Engineer: What surface does the binder cover?

Analyst: It lies along a strand of an SCP domain-containing protein from Salipiger, reaching the neighboring helices and loops. All structures and binding effects here are computed, and none has been checked by experiment.

Engineer: The target sequence is: MAAGCAVSTSTPEVASQGKSQGNLRLAAAPAPSVSLNDFRTANGRQALKRSPRLQAAAEAHARDMARMGRMTHRGSNGSEVSDRVLQQGYRFGRVAENIAETGRGPDRVMDLWINSPSHRRNMLIKDVTHYGMARNGDYYALVVARRR

The starting minibinder, with 66 residues, is: MKIKRIRIDGEVYYYDEENDVLYFSYTDEDGDKLSSYEKGLDKLTDEKLREKGFVYNPEEDVWEEQ

Predicted structure:
């Protein structure tokens, strides 16, 4: 919960704890029961292409959250998702990030995001074209974006 | 720096107009944690929100989607 919306400076991110394992990957079968692109196409959206640059950004942040032991959009170096994708060479016009912390695995994460209006909204943004998705321990990151 | 509160699909988001960031954070009853962040919304000024069909609710200090 964001407290003190009138307090405007760097907003502290929600801290998260927990640890588990899992690997969000396309190659292993069986995959999670719902993929991002299956969900997008079922809702009338264009499938996204995986971007190695967004993937690297998502992987780095999931690893960073696991090292910090908390779920937060702000990296240990003060970066936001926009900074992280630019650092990978992705010049975005729009960028969004869903993160999660759960010990219940990737199917739980997809369920949580799909059933949260704000997270579902990010999964269904009309004008994004690329994604990256990663897990480290109990920490998950999905990045979607379009180029500038 | 202004932070606007915007209700979309029953959830109250926080919008940082200066940085053009829309953000929502949530912990469920099982302790699972989620957060969403979006940048690049083309600056949601009051005028833009009205154009998109939002109406300001002064009692709750929140922009409501129609």
């Amino acid at each position: 919960m964001a407290a003190g919306c009138a307090v405007s400076t760097s907003t502290p991110e929600v801290a998260s704890q927990g640890k588990s394992q899992g690997n969000l990957r396309l190659a292993a079968a069986p995959a999670p029961s719902v993929s991002l692109n299956d969900f997008r196409t079922a809702n009338g959206r264009q499938a996204l292409k995986r971007s190695p640059r967004l993937q690297a950004a998502a992987e780095a942040h999931a690893r960073d959250m696991a090292r910090m032991g908390r779920m937060t959009h702000r990296g240990s170096n003060g970066s936001e998702v926009s900074d992280r994708v630019l650092q990978q060479g992705y010049r975005f016009g729009r960028v969004a990030e869903n993160i999660a912390e759960t010990g219940r695995g990737p199917d739980r994460v997809m369920d949580l995001w799909i059933n949260s209006p704000s997270h579902r909204r990010n999964m269904l943004i009309k004008d994004v074209t690329h994604y990256g998705m990663a897990r480290n321990g109990d920490y998950y990151a999905l990045v979607v974006a379009r180029r500038r | 720096m202004k932070i606007k509160r915007i209700r979309i699909d029953g959830e109250v988001y926080y919008y940082d107009e200066e940085n053009d960031v829309l953000y929502f954070s949530y912990t469920d009853e099982d302790g699972d944690k989620l957060s969403s962040y979006e940048k690049g919304l083309d600056k949601l000024t009051d005028e833009k929100l009205r154009e998109k069909g939002f109406v300001y609710n002064p009692e709750e200090d929140v922009w409501e989607e129609q």

What does Leu22→Ile + Lys39→Tyr do to this binder?

Analyst: Predicted affinity decreases sharply. Lys39, on the binder's fourth strand, rests against target Ser82 and Phe92 and shares a backbone hydrogen bond with Val95. Leu22, on the third, grazes target Arg121. The variant cannot be placed reliably, so the cause is unclear.

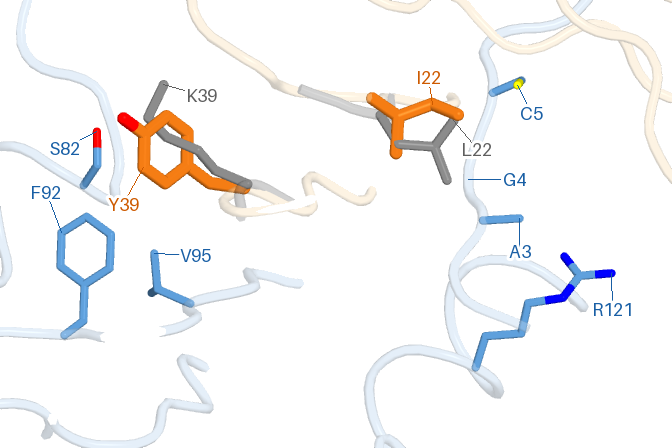
Lys39→Tyr + Leu22→Ile with target Ser82, Phe92, Val95 and Arg121; old side chains are gray, new ones orange and target residues blue. These views use one predicted model apiece and draw its polar contacts as dashes; some don't hold up in repeat predictions, and the text doesn't count them.

Engineer: And Lys39→Asn alone?

Analyst: It is inferior to the start by the score. Asparagine keeps the backbone bond but loses the packing against target Ser82 and Phe92. Binder Tyr37 also loses its hydrogen bond to target Glu80.

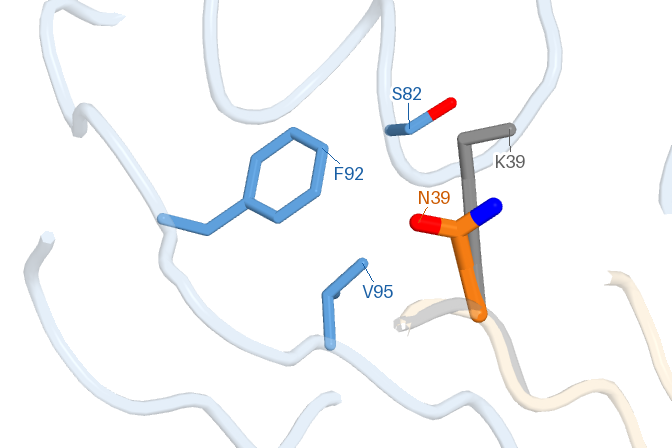
Lys39→Asn with target Ser82, Phe92 and Val95.

Engineer: What about Lys39→Thr?

Analyst: Predicted binding is essentially unchanged, so the start remains the current lead. The binder shifts, shedding the same contacts plus backbone bonds to target His73. Those shared losses therefore seem insufficient to explain asparagine's result.

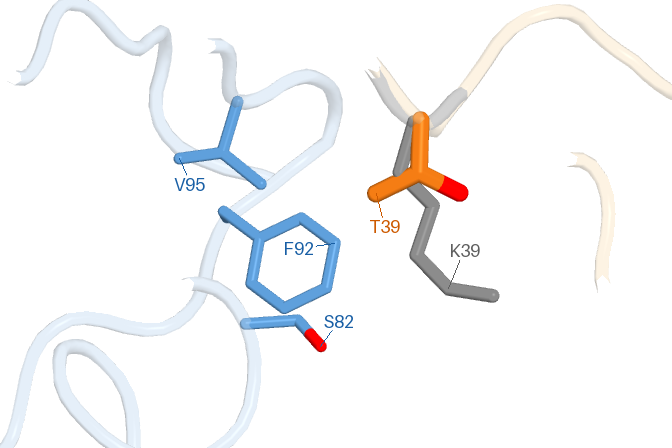
Lys39→Thr beside target Ser82, Phe92 and Val95.

Engineer: And Lys39→Pro?

Analyst: The modelled interface improves, making this the current lead. Proline, which has no amide hydrogen, trades the backbone bond to target Val95 for packing against it, and the binder shifts. Its rigid ring may steady the strand's end enough to offset bonds lost nearby.

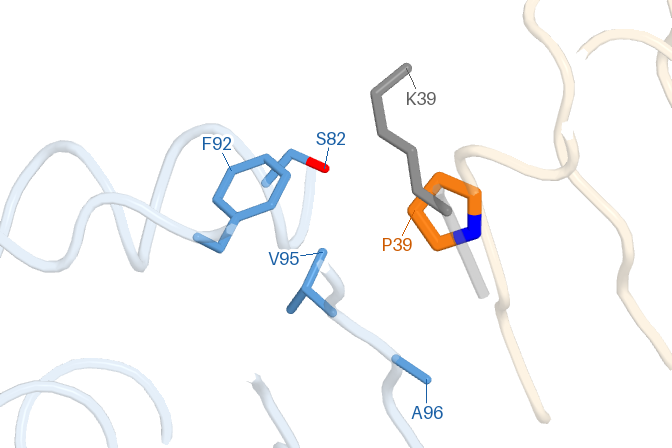
Lys39→Pro with target Ser82, Phe92, Val95 and Ala96.

Engineer: How does Ser25→Thr + Leu34→Phe fare?

Analyst: It is predicted to be harmless, without a gain, and is not kept. Leu34, on the fourth strand, sits against target Leu112 and His119; the larger ring also reaches Ala100 and Ser116. Thr25 brushes target Met71, while binder Ser35 loses its backbone bond to target His73.

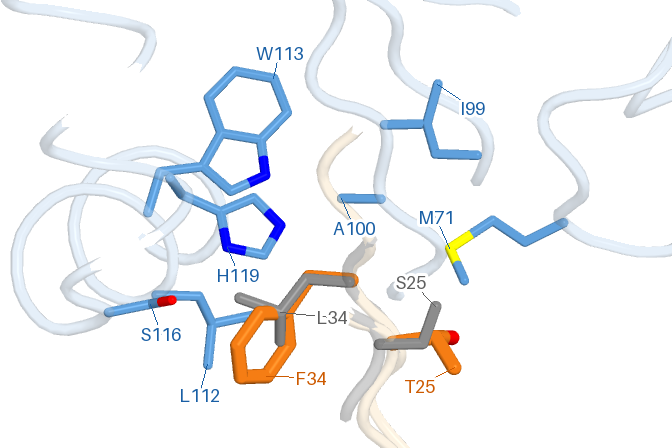
Leu34→Phe + Ser25→Thr with target Met71, Ala100, Leu112 and His119.

Engineer: What about Ile8→Phe + Pro39→Arg?

Analyst: Predicted binding is greatly reduced. Arginine regains the backbone bond to target Val95 and contact with Phe92, while first-strand position 8 stays off the target. Losing proline or crowding the binder's fold could be responsible.

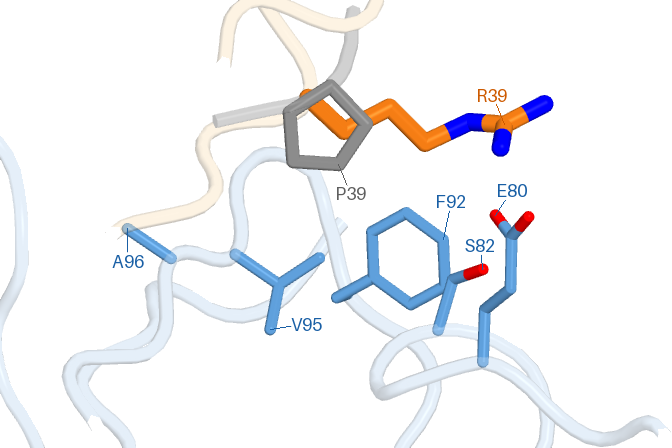
Pro39→Arg with target Ser82, Phe92 and Val95.

Engineer: And Val21→Leu + Tyr23→Arg?

Analyst: That variant is far inferior by the score. On the third strand, Tyr23 only skims target Ala6, and neither replacement makes a lasting contact. Binder Ser35 loses its backbone bond to target His73, but harmless variants lose that too, so the contacts leave this unexplained.

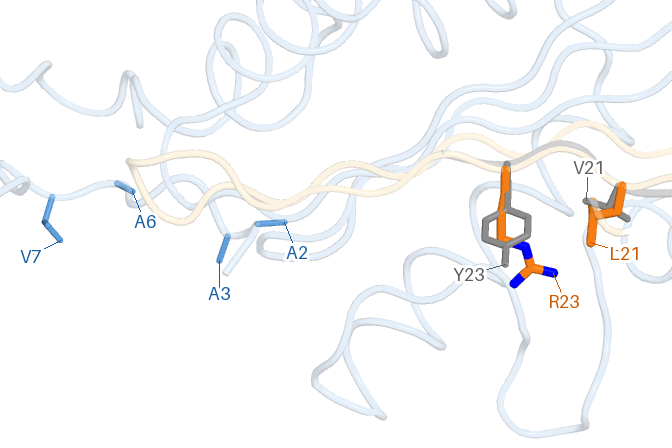
Tyr23→Arg + Val21→Leu with target Ala2, Ala3, Ala6 and Val7.

Engineer: What happens with Asp9→Glu + Glu38→Leu?

Analyst: Predicted affinity increases, and both edits enter the current lead. From a binder loop, the longer Glu9 reaches target Pro117 and forms a salt bridge with Arg120, where aspartate had no stable contact. On the fourth strand, Leu38 gives up salt bridges to target Arg94 and Arg121 for light contacts that include nonpolar Val95, Ala96 and Ile125. The binder shifts, and its Glu11 gains hydrogen bonds to target Ser116 and Ser118. Neither edit can be credited alone.

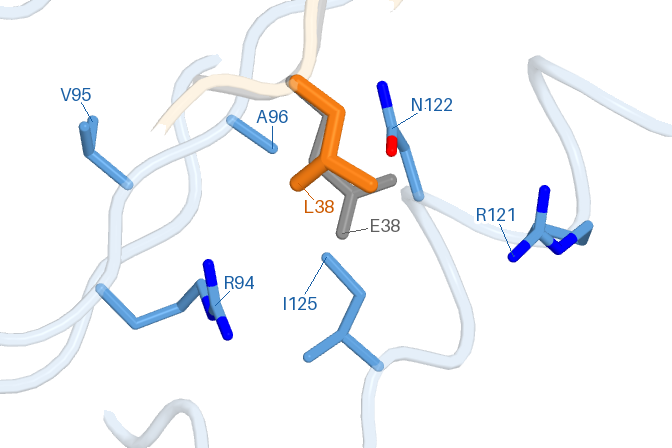
Glu38→Leu with target Arg94, Ala96, Arg121 and Ile125.

Engineer: And Phe24→Val + Ser35→Leu?

Analyst: The modelled interface deteriorates badly, leaving no dependable placement. In the current lead, Phe24 leans on target Ser118, and Ser35, midway along the fourth strand, hydrogen-bonds to target His73, Ile99 and His119. Leucine lacks serine's hydroxyl and may not fit, though losing the ring at 24 could also matter.

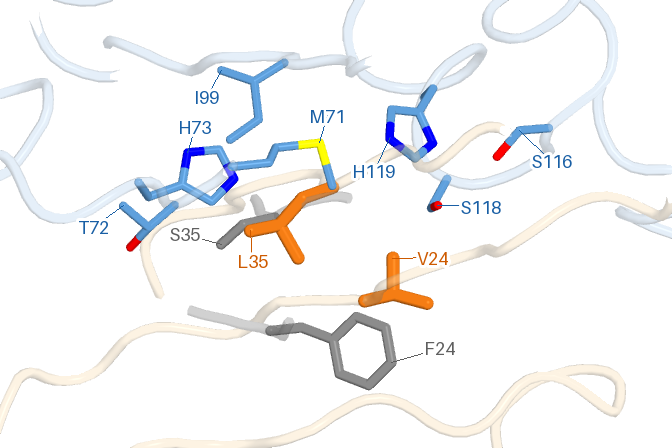
Ser35→Leu + Phe24→Val with target His73, Ile99, Ser118 and His119.

Engineer: What about Tyr23→Thr + Tyr26→Ala?

Analyst: It is superior by the score and becomes the current lead. Neither third-strand position holds a target contact before or after, so any benefit from the smaller side chains is presumably indirect.

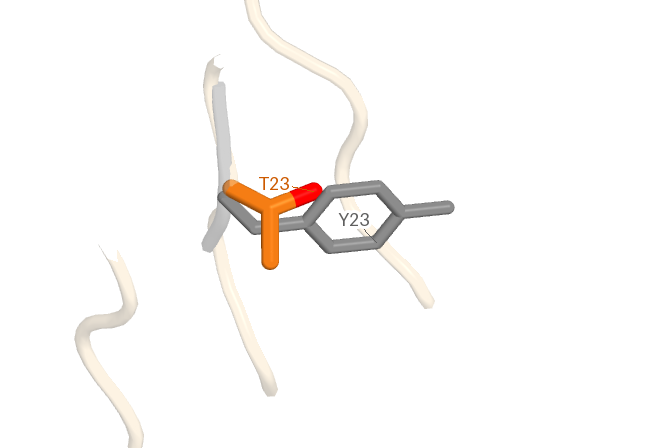
Tyr23→Thr, with no target residue near enough to draw.

Engineer: How does Glu11→Met + Asp28→Glu compare?

Analyst: Predicted affinity decreases steeply. Methionine, on the second strand, drops Glu11's hydrogen bonds to target Ser116 and Ser118 and meets Ala3 instead. Third-strand Glu28 touches target Val7 and Leu112, losing aspartate's salt bridge to Arg108. The binder moves, and its Tyr13 loses bonds to target Ser118 and Arg121. Either edit may contribute.

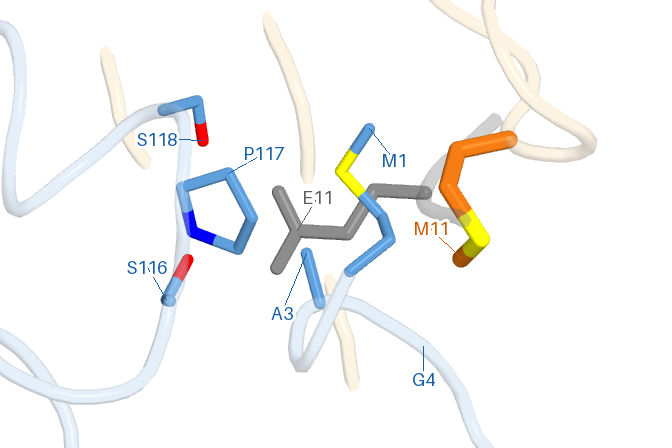
Glu11→Met with target Ala3, Ser116, Pro117 and Ser118.

Engineer: And Phe24→Ile + Lys33→Arg?

Analyst: The pair is predicted to be very harmful. Fourth-strand Arg33 keeps lysine's contacts with target Met71 and Glu101 and adds a salt bridge to the latter. But Ile24 scarcely reaches target Ser118, and binder Glu11 loses its bond to target Ser116. The ring at 24 may support this patch, although no variant isolates it.

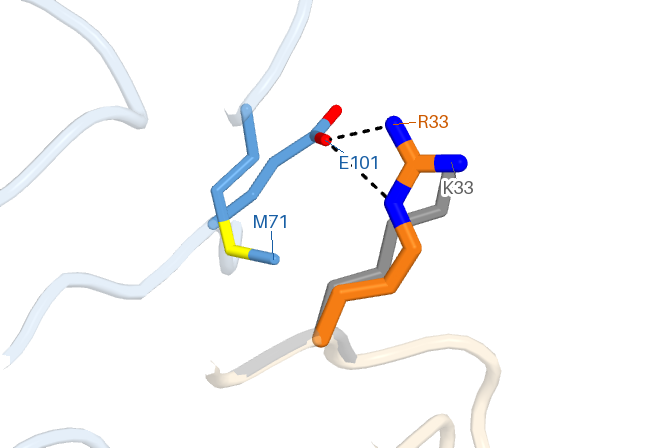
Lys33→Arg with target Met71 and Glu101.

Engineer: What does Val12→Thr + Asp28→Asn do?

Analyst: It leaves predicted binding about the same and is not carried forward. Second-strand position 12 stays off the target. Neutral Asn28 only grazes target Arg108 and Leu112, suggesting that aspartate's salt bridge is dispensable.

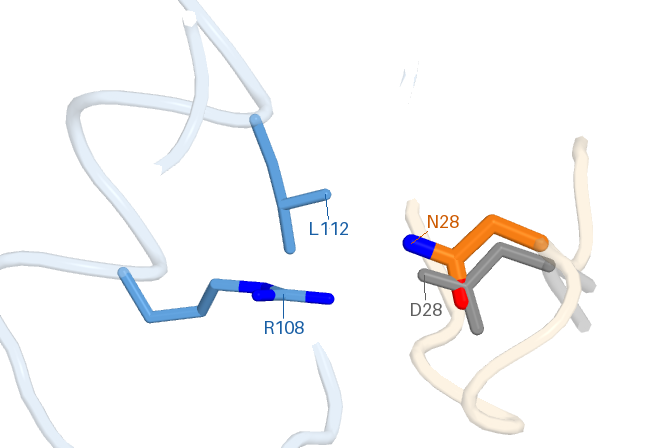
Asp28→Asn with target Arg108 and Leu112.

Engineer: And Asp20→Asn?

Analyst: It is roughly level by the score, so the current lead stays. This third-strand position engages the target with neither side chain, though binder Asp30 gains a backbone bond to target Arg104.

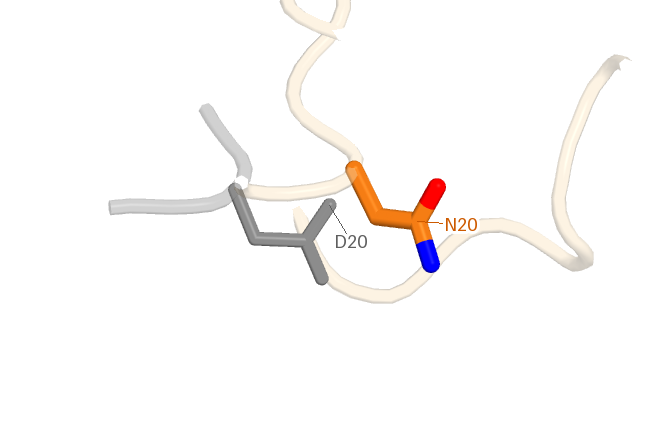
Asp20→Asn, with no target residue within drawing range.

Engineer: What about Asp28→Asn + Asp42→Gly?

Analyst: Predicted affinity hardly moves, and neither edit is kept. Loop position 42 stays off the target. The bridge to target Arg108 disappears again, perhaps tolerably because binder Asp30 and Asp32 also pair with that arginine.

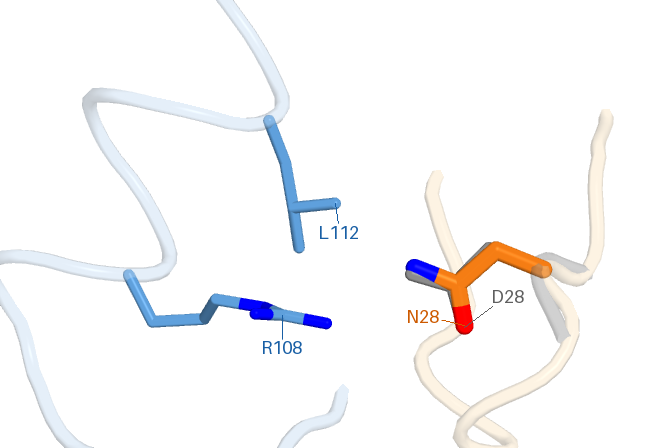
Asp28→Asn beside target Arg108 and Leu112.

Engineer: And Glu11→Leu alone?

Analyst: Predicted binding is reduced. Leucine still touches target Pro117, but its side chain cannot hydrogen-bond to Ser116 or Ser118. The binder shifts, and its Glu9 and Tyr13 lose contacts too, suggesting that glutamate anchors a wider network.

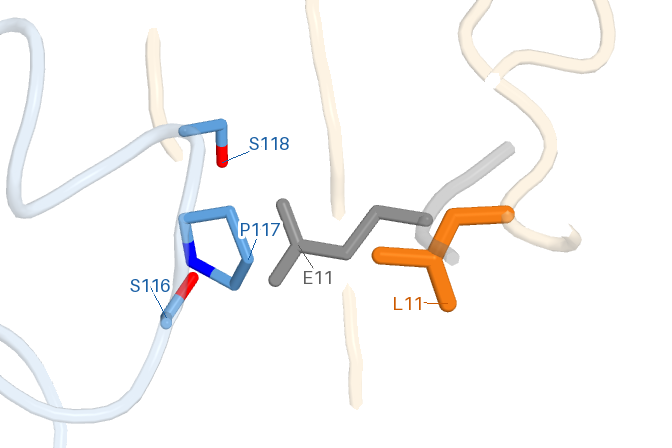
Glu11→Leu with target Ser116, Pro117 and Ser118.

Engineer: How about Glu11→Arg + Leu34→Phe?

Analyst: The modelled interface deteriorates. Arginine, though polar, loses the same network. Phe34 gains target Ala100 and Ser116 but gives up Trp113. Since Phe34 was tolerated in an earlier pair, position 11 is the likelier cause.

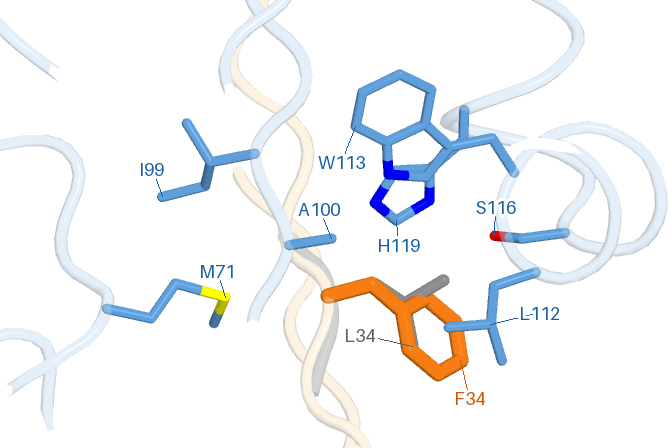
Leu34→Phe with target Ala100, Leu112, Trp113, Ser116 and His119.

Engineer: And Leu41→Ile?

Analyst: Predicted binding is effectively unchanged, and the edit is not kept. Neither of these similar side chains makes a persistent target contact from this loop.

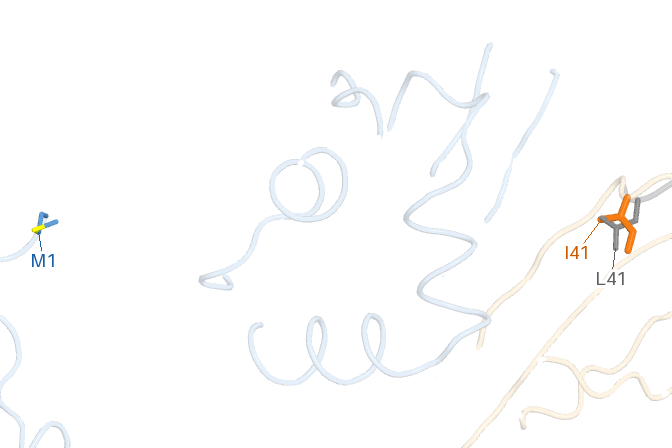
Leu41→Ile with target Met1.

Engineer: Which design is best overall?

Analyst: The one carrying Asp9→Glu + Tyr23→Thr + Tyr26→Ala + Glu38→Leu + Lys39→Pro. It is far superior to the start by the score, with a confidently modelled interface.

Its sequence is: MKIKRIRIEGEVYYYDEENDVLTFSATDEDGDKLSSYLPGLDKLTDEKLREKGFVYNPEEDVWEEQ

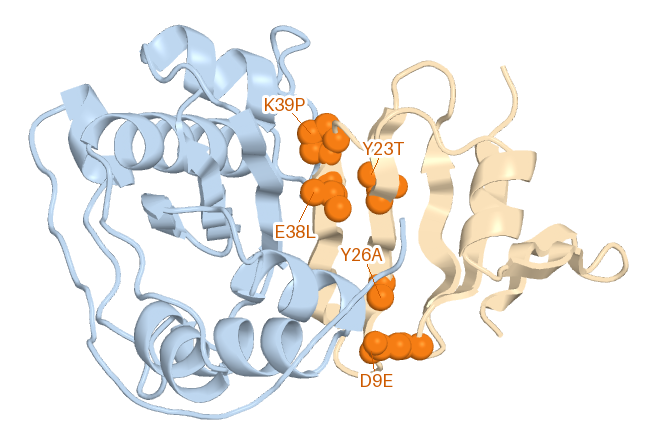
The final complex, with the target pale blue, the binder pale orange and side chains that differ from the start as orange spheres.

Engineer: So what does this target want from a binder?

Analyst: The predictions favor a strand whose backbone, at binder Lys33, Ser35 and Tyr37, pairs with target Glu101, Ile99 and Glu97. Along it, they favor a hydrophobic residue at 34 against target Leu112 and His119, small hydroxyl-bearing residues at 35 and 36, and proline at 39. Acidic binder residues at 30 and 32 face target Arg104 and Arg108, while 28 can be aspartate or asparagine.

Around target Ser116 to Arg121, they favor binder Glu11 and Tyr13 for hydrogen bonds, and probably an aromatic ring at 24. Glu9 with Leu38, and Thr23 with Ala26, are supported only as pairs. The predictions argue against nonpolar or positive residues at 11 and, less certainly because the edits were paired, against bulk at 35, losing the ring at 24, or arginine at 23 or 39.